The target is the acyl-CoA thioester hydrolase YciA.

Target sequence: MTQDTTPKGQLVLRTLAMPADTNPHGHIFGGWIMSQMDLAGGILSKEIARNRVVTVNASSITFYKPAMVGDVVCCYAHCIKTGKTSITIGIEVWIKKVIDTSDTTQRFCITDAVFTYVSVDKHNNPKPLPETFQNYDYTQDPITKLNLTNS

Starting minibinder: MTIEERAEQTAAQIEYLEEFIAAARRLANGEEVDEDGLFAKVTEEQLRELYRYLKKLERKYAAYIEELNQ

A model of the two together, with the target as the first chain:
């Protein structure tokens, strides 16, 4: 299987995998990985929406390799597209073996997924995104790094 | 998965965690610099939890070896 050597998107979340997050066999729960992805996608989506968001869909979740205790789990997120109120985020989960310098790639992708968020008001009704972010298809923009520091 | 494969996997995890804990302690003592942020901010509580987990793995490994010798 050919895998990119560079994560797509920006690093949004970095978490040390701990024993409490393992199944009885010592592998990190896939559900925990999914929660990290949702947190990362939510962070990026809130920067775009400038508002509270809710998760409405998680799709195309593919687990390639397990994570183990002691792995540094890194979530990279990038915006795929936006609608009037919706934000579609691609997420790649990479692990880095902090100590294993013998023999290879310092990091590799273990999971990817697509999450969709909706901007909502105080009553959980959909709220339009800022006009500058509405109805954009970032798949046709080969360099897609949002200027999240600019309000 | 065979008992041999489980023992090998457990031994590899033990080795990795021993090295991780040792490196984290050197960083805490100022003996190294985490230039790339390779260690997420590791607390003393997390180090204690990792050490307990390491001891659990050592017991599991010993049990696998004992079973293989039967």
């Amino acid at each position: 299987m050919t895998q990119d050597t560079t994560p797509k998107g920006q690093l949004v979340l970095r978490t040390l995998a701990m024993p409490a997050d393992t199944n009885p066999h010592g592998h990190i729960f896939g559900g925990w990985i999914m929660s990290q992805m949702d947190l990362a996608g939510g962070i990026l989506s809130k920067e775009i929406a400038r508002n509270r968001v809710v998760t409405v869909n998680a799709s195309s979740i593919t687990f390639y390799k397990p994570a183990m205790v002691g792995d540094v789990v890194c979530c990279y997120a990038h915006c795929i597209k936006t609608g009037k109120t919706s934000i579609t985020i691609g997420i790649e989960v990479w692990i880095k073996k902090v100590i294993d310098t013998s023999d290879t790639t310092q990091r590799f992708c273990i999971t990817d997924a697509v999450f969709t968020y909706v901007s909502v008001d105080k009553h959980n009704n959909p709220k339009p995104l800022p006009e500058t972010f509405q109805n954009y298809d970032y798949t046709q923009d080969p360099i897609t790094k949002l200027n999240l520091t600019n309000s | 998965m065979t008992i041999e494969e489980r023992a090998e996997q457990t031994a590899a995890q033990i080795e990795y965690l021993e090295e991780f804990i040792a490196a984290a302690r050197r960083l805490a003592n100022g003996e190294e610099v985490d230039e790339d942020g390779l260690f997420a901010k590791v607390t003393e509580e997390q180090l204690r939890e990792l050490y307990r987990y390491l001891k659990k793995l050592e017991r599991k490994y010993a049990a696998y070896i004992e079973e293989l010798n039967q």

All structures and effects on binding described here are a prediction model's presumably reasonable guesses, and none has been measured.

Trial 1 makes Q46L/Y53F in the binder's second helix, where Gln46 rests against target Met18 and Tyr53 against target Pro19 and Val69. The pair is predicted to be deleterious. The variant has no reliable placement on the target, so it is unclear whether losing the amide or the hydroxyl matters more.

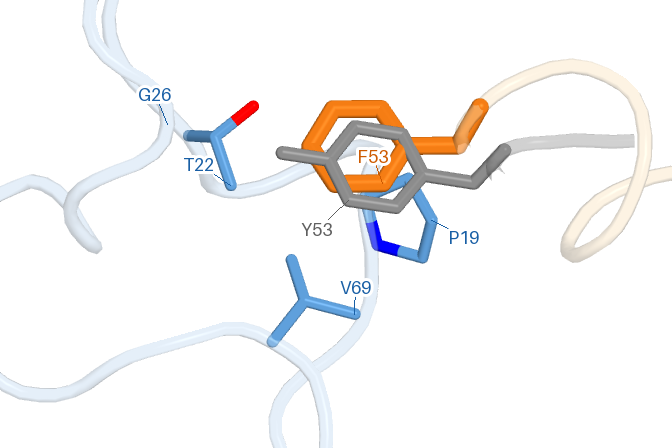
Y53F near target Pro19 and Val69, with the old side chain in gray, the new one in orange and target residues in blue. Only one of the repeated predictions is pictured each time, with dashes for its possible hydrogen bonds; the text follows the consensus of the predictions, so the two can differ.

In trial 2, Q13W/Q46F/E49V replaces a first-helix glutamine that hydrogen-bonds to the backbone of target Val69, along with two second-helix residues touching target Met18. This is expected to hurt. No dependable complex emerges, perhaps because the larger rings fit poorly where the glutamines sit.

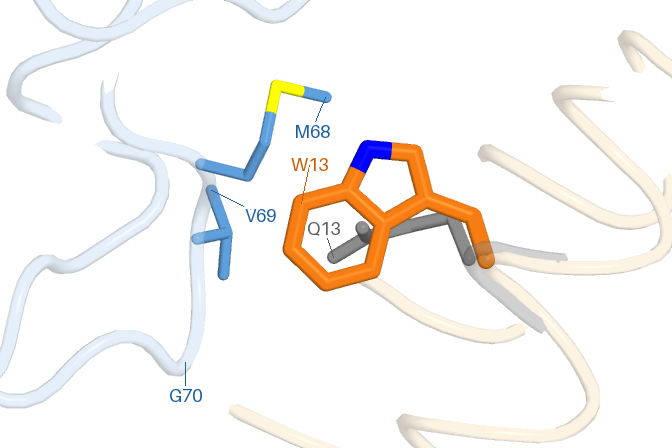
Q13W beside target Met68, Val69 and Gly70, with the variant laid onto the earlier design's pose.

Trial 3 is E19W/A40R/E49W. Binder Glu19 touches target Ile99 and Glu49 touches target Met18, while Ala40, in the loop between the helices, has no steady partner. The combination is computed to be unfavorable and leaves the binding mode uncertain. Two tryptophans may be too bulky for sites that suit flexible glutamates.

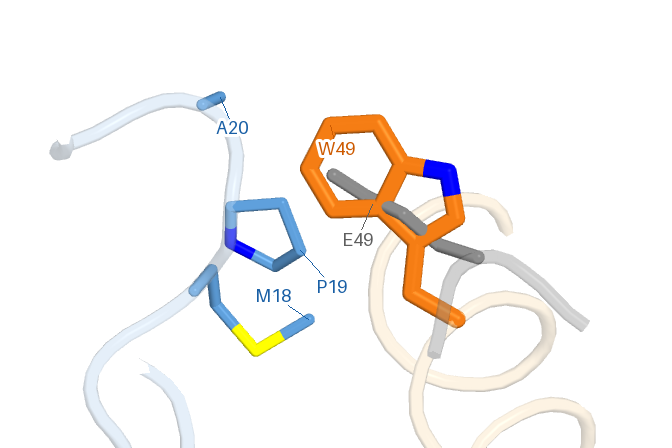
E49W with target Met18, Pro19 and Ala20.

Y16R/E49I, in trial 4, alters that same contact with target Met18 and replaces binder Tyr16, which lies against target Gly70, Lys97 and Ile99 and hydrogen-bonds to the backbone at Gly70 and Val98. The predicted effect is deleterious, with no clear docking position. Arginine probably cannot reproduce the ring's packing, and its charge may be unwelcome beside target Lys97.

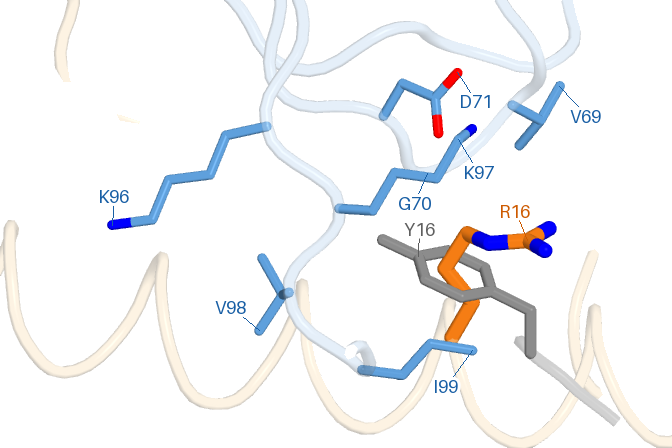
Y16R among target Gly70, Lys97, Val98 and Ile99.

Trial 5, Q13D/V42K, changes the binder's hydrogen-bond partner for target Val69 and a loop valine that touches target Leu16. These mutations are expected to hurt, and the complex is unresolved. Aspartate may be too short to reach the backbone, while lysine would bring a charge to a nonpolar contact.

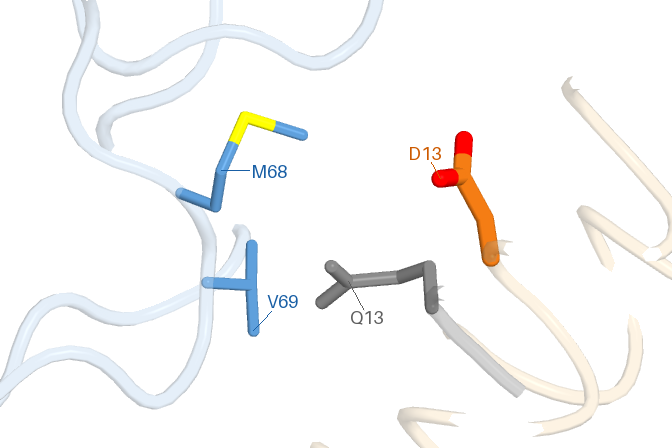
Q13D next to target Met68 and Val69.

Binder Gly37 only grazes target Arg14, and Gln46 meets target Met18; trial 6 replaces both with G37E/Q46W. The computed result is unfavorable. With no trustworthy pose, lost loop flexibility and crowding by tryptophan both remain possible causes.

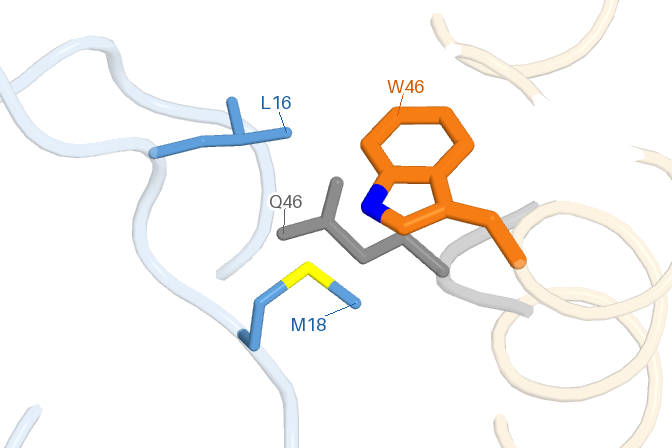
Q46W near target Leu16 and Met18.

Trial 7 introduces Y16F/L17E/G37S, affecting the tyrosine bonded to target Gly70 and Val98, a leucine against target Val69 and the glycine near target Arg14. It is predicted to be deleterious, and the binder cannot be placed with confidence. Removing the tyrosine hydroxyl or putting a carboxylate against valine could each contribute.

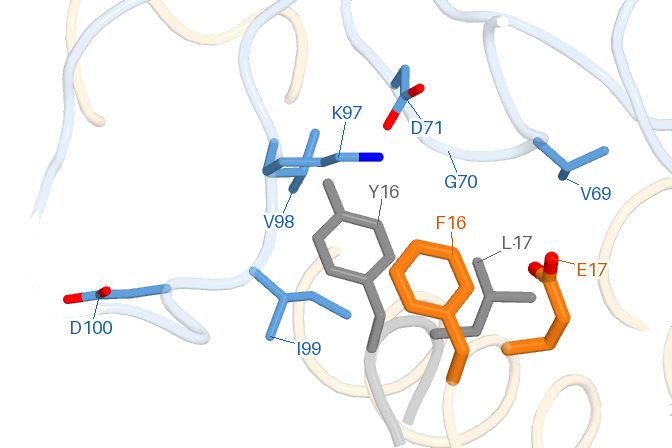
Y16F/L17E with target Val69, Gly70, Val98 and Ile99.

Trial 8 applies Q13H/A23R to the first helix, where Gln13 bonds to the backbone of target Val69 and Ala23 hardly reaches target Ile99. The pair is predicted to be beneficial and enters the parent sequence. His13 keeps the hydrogen bond and adds packing against target Met68, while Arg23 bonds to the backbone of target Val98. These gains plausibly outweigh the lost contact between binder Leu17 and target Val69, though neither mutation is tested alone.

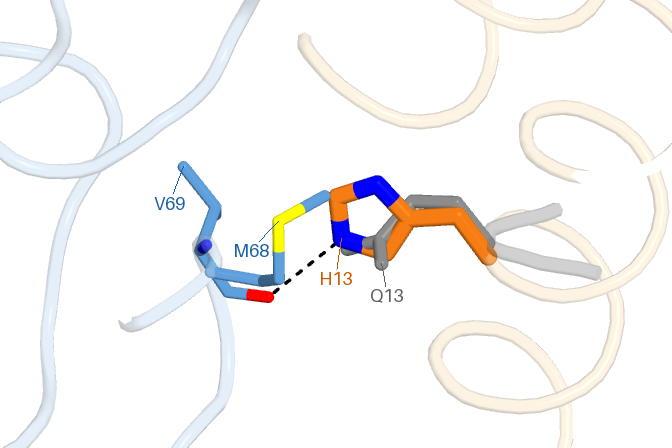
Q13H beside target Met68 and Val69.

In trial 9, D36Y/L38Q changes two binder loop residues: Asp36, salt-bridged to target Lys96, and Leu38, nestled against target Arg14, Lys96 and Val98. The change is expected to hurt. Tyr36 finds no steady partner and Gln38 only brushes the leucine's neighbors, so the loop seems to give up contacts without replacing them.

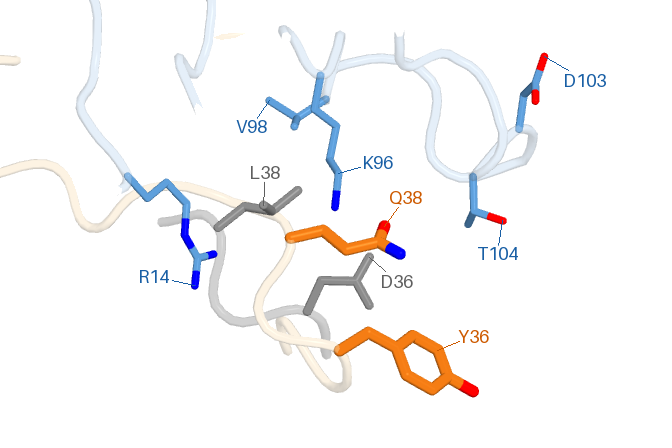
D36Y/L38Q near target Arg14, Lys96 and Val98.

Trial 10 makes V42F/Q46I/E49V at residues that together cover target Leu16, Met18 and Pro19. It is computed to be strongly unfavorable, with no credible bound arrangement. Isoleucine and valine branch close to the backbone, which may shorten their reach and weaken the second helix.

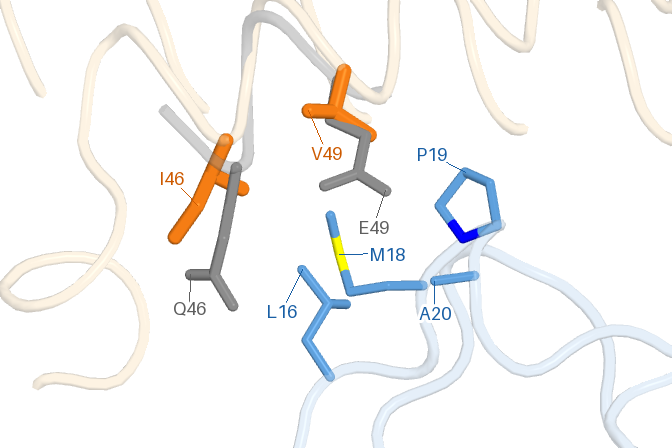
Q46I/E49V with target Leu16, Met18 and Pro19.

Trial 11 is F20G/L38E/L50Y. Binder Phe20 contacts target Leu16 and Val98, Leu38 contacts target Arg14, Lys96 and Val98, and Leu50 contacts target Met18. Together the mutations are predicted to be deleterious. Glu38 forms salt bridges with target Lys96 and Arg107, and Tyr50 bonds to the backbone of target Ala17 while touching Met18, Pro19 and Val69. Gly20, however, scarcely meets target Val98, and trading a large ring for a poor helix former may outweigh those gains.

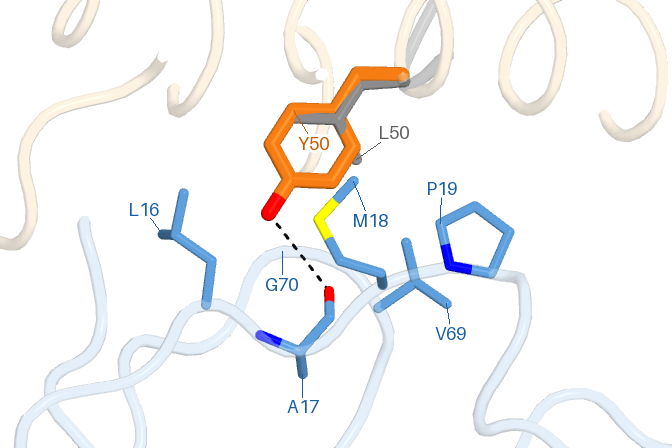
L50Y among target Ala17, Met18, Pro19 and Val69.

With Y16K/R23A, trial 12 removes the tyrosine lying against target Gly70, Lys97 and Ile99 and the arginine bonded to target Val98. This is expected to hurt badly. No convincing pose remains, possibly because two of the first helix's holds on the same target loop go at once.

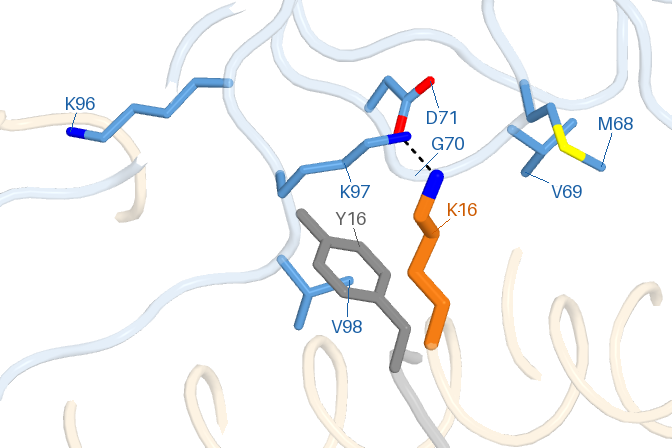
Y16K near target Gly70, Lys97 and Val98.

Trial 13, H13Q/Y16K, pairs the same tyrosine replacement with reversion of the histidine that meets target Met68 and Val69. The prediction is strongly deleterious, again without a settled complex. Binder Arg23 is retained here, which points to Y16K as a likely shared liability without isolating it.

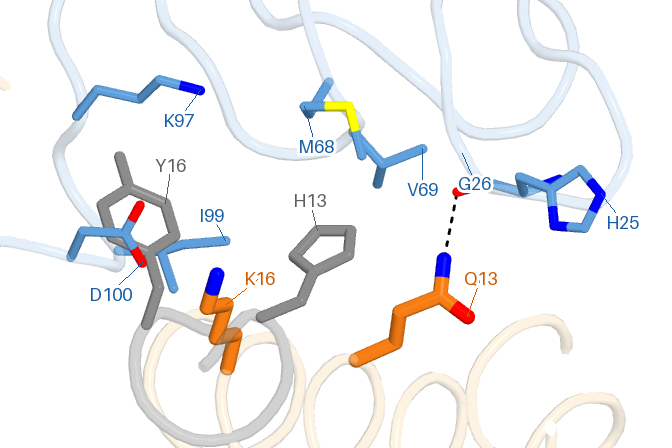
H13Q/Y16K with target Met68, Val69, Lys97 and Ile99.

In trial 14, F20I/D36Y/Q46F replaces the ring against target Leu16 and Val98, the aspartate paired with target Lys96 and the glutamine on target Met18. The set is computed to be highly unfavorable. Its contacts are too uncertain to explain this, although a smaller side chain at binder position 20 may leave a gap.

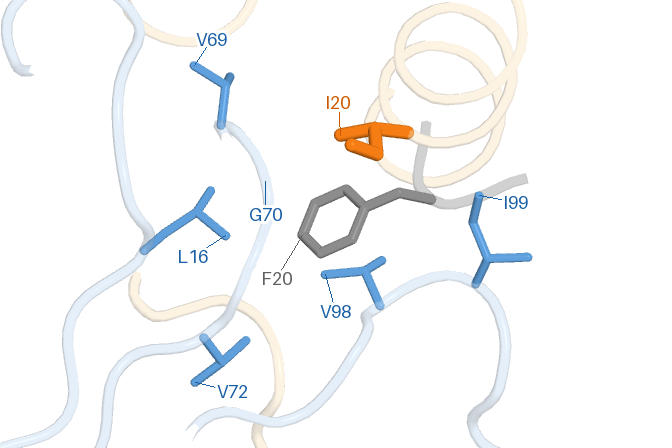
F20I beside target Leu16, Val98 and Ile99.

Trial 15 makes R23L/L38D/Q46M. Beforehand, binder Arg23 bonds to target Val98, Leu38 lies against target Arg14, Lys96 and Val98, and Gln46 touches target Met18. The combination is predicted to be strongly beneficial and becomes the parent sequence. Leu23 settles against target Ile99, Asp38 forms salt bridges with target Arg14 and Lys96, and Met46 spans target Leu16 and Met18. Binder Tyr16 lets go of target Gly70, as Val42 does of target Leu16. Matching an acid to the basic patch and a flexible nonpolar chain to the hydrophobic one probably helps, but the three mutations share the credit.

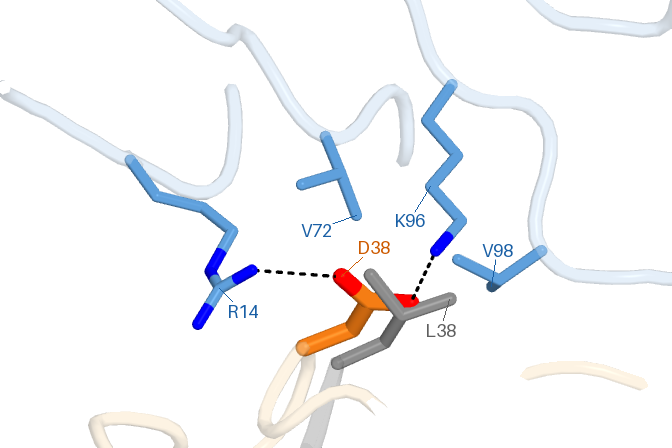
L38D with target Arg14, Lys96 and Val98.

D38E/M46Q/Y53M, in trial 16, lengthens the acid paired with target Arg14 and Lys96, reverts the methionine on target Leu16 and Met18, and replaces the ring on target Pro19 and Val69. It is expected to hurt greatly, and the binder has no well-defined position. Weakening two second-helix packing sites together is a plausible cause.

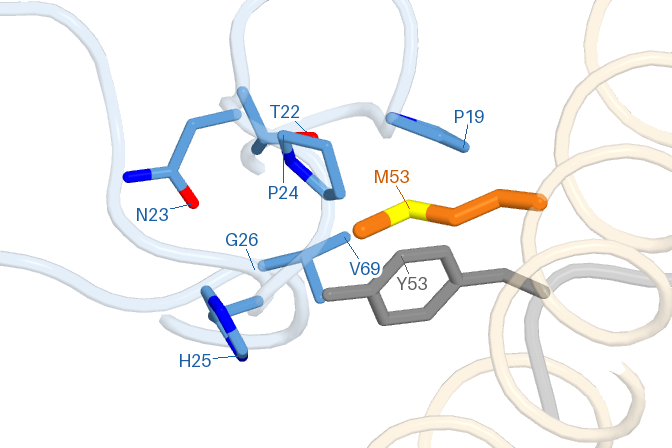
Y53M near target Pro19, Thr22 and Val69.

Trial 17 introduces L23R/A40P, where binder Leu23 touches target Ile99 and Ala40 has no lasting contact. The pair is computed to be favorable and is carried into the parent sequence. Arg23 both touches target Ile99 and bonds to the backbone of Val98, while Pro40 meets target Leu16 and Val72 and may stiffen the binder loop. Binder Leu17 also regains target Val69. These gains appear to outweigh the loss of Asp36's bonds to target Arg14 and Lys96 and of Asp38's salt bridge to target Arg14.

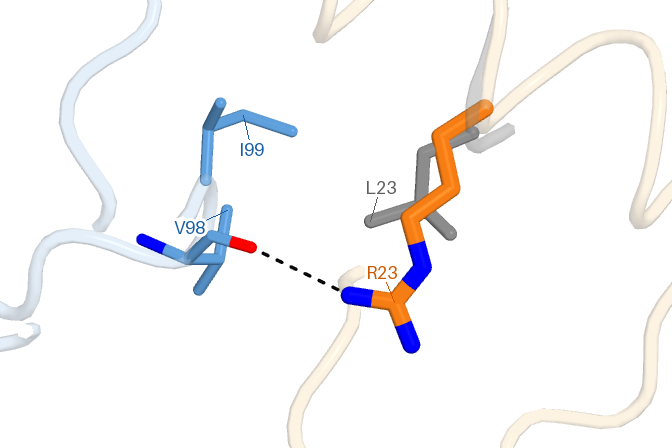
L23R beside target Val98 and Ile99.

In trial 18, L17I/K60E changes the leucine on target Val69 and a second-helix lysine with no steady target partner. The predicted effect is deleterious. Ile17 still touches target Val69 and Glu60 remains unengaged, so the contacts do not explain the outcome.

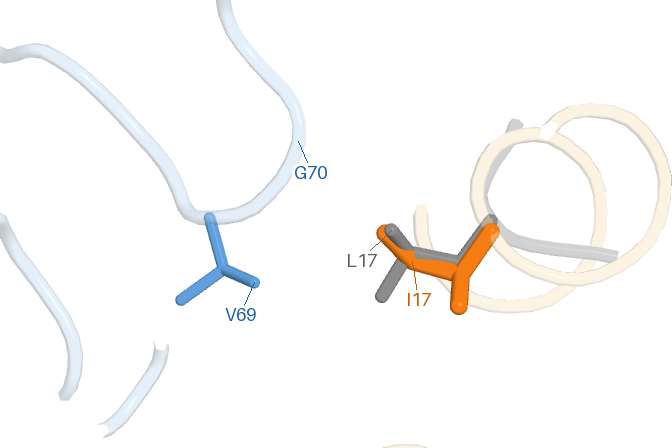
L17I next to target Val69 and Gly70.

Trial 19, F20M/M46I, replaces the phenylalanine against target Leu16, Val98 and Ile99 and the methionine across target Leu16 and Met18. It is computed to be strongly unfavorable. Met20 makes only glancing contacts, and Ile46 keeps target Met18 but loses Leu16. Although binder Tyr16 recovers its bond to target Gly70, the thinner packing around target Leu16 likely matters more.

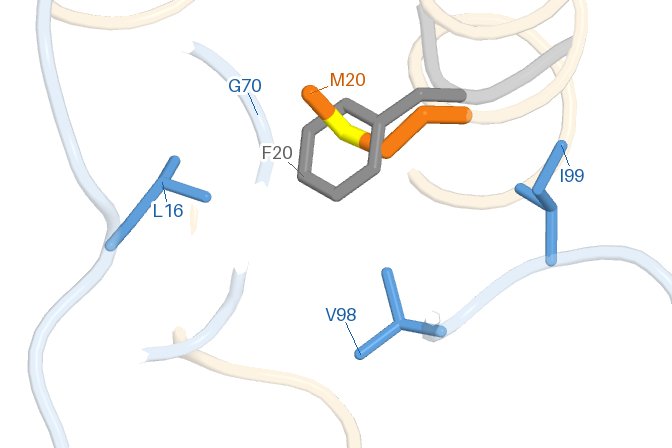
F20M among target Leu16, Gly70, Val98 and Ile99.

The best design overall comes from trial 17. It carries Q13H/A23R/L38D/A40P/Q46M and is predicted to be far more favorable than the start.

Final sequence: MTIEERAEQTAAHIEYLEEFIARARRLANGEEVDEDGDFPKVTEEMLRELYRYLKKLERKYAAYIEELNQ

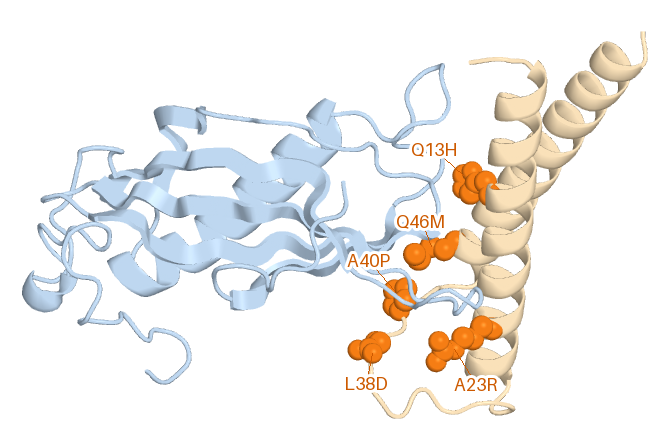
The whole final complex, with the target in pale blue, the binder in pale orange and side chains that differ from the start as orange spheres.

The predictions favor a binder that covers the target's nonpolar Leu16, Met18, Val69, Val98 and Ile99 while hydrogen-bonding to nearby loop backbone. On the first helix, that means aromatic Tyr16 and Phe20 against the target's Lys97 to Ile99 loop, Leu17 against target Val69, and His13 and Arg23 reaching the target backbone at Val69 and Val98. In the binder loop, they favor a short acid at 38 facing target Lys96 and proline at 40 against target Leu16 and Val72. On the second helix, unbranched Met46 spans target Leu16 and Met18, backed by Glu49 and Leu50, while Tyr53 covers target Pro19 and Val69.

The predictions disfavor variants with a positive charge at binder position 16, no ring at 20, branched or aromatic residues at 46, or hydrophobic replacements for Glu49. Because every trial combines mutations, these preferences are inferences, but they suggest that side-chain shape and reach matter more here than added hydrophobicity.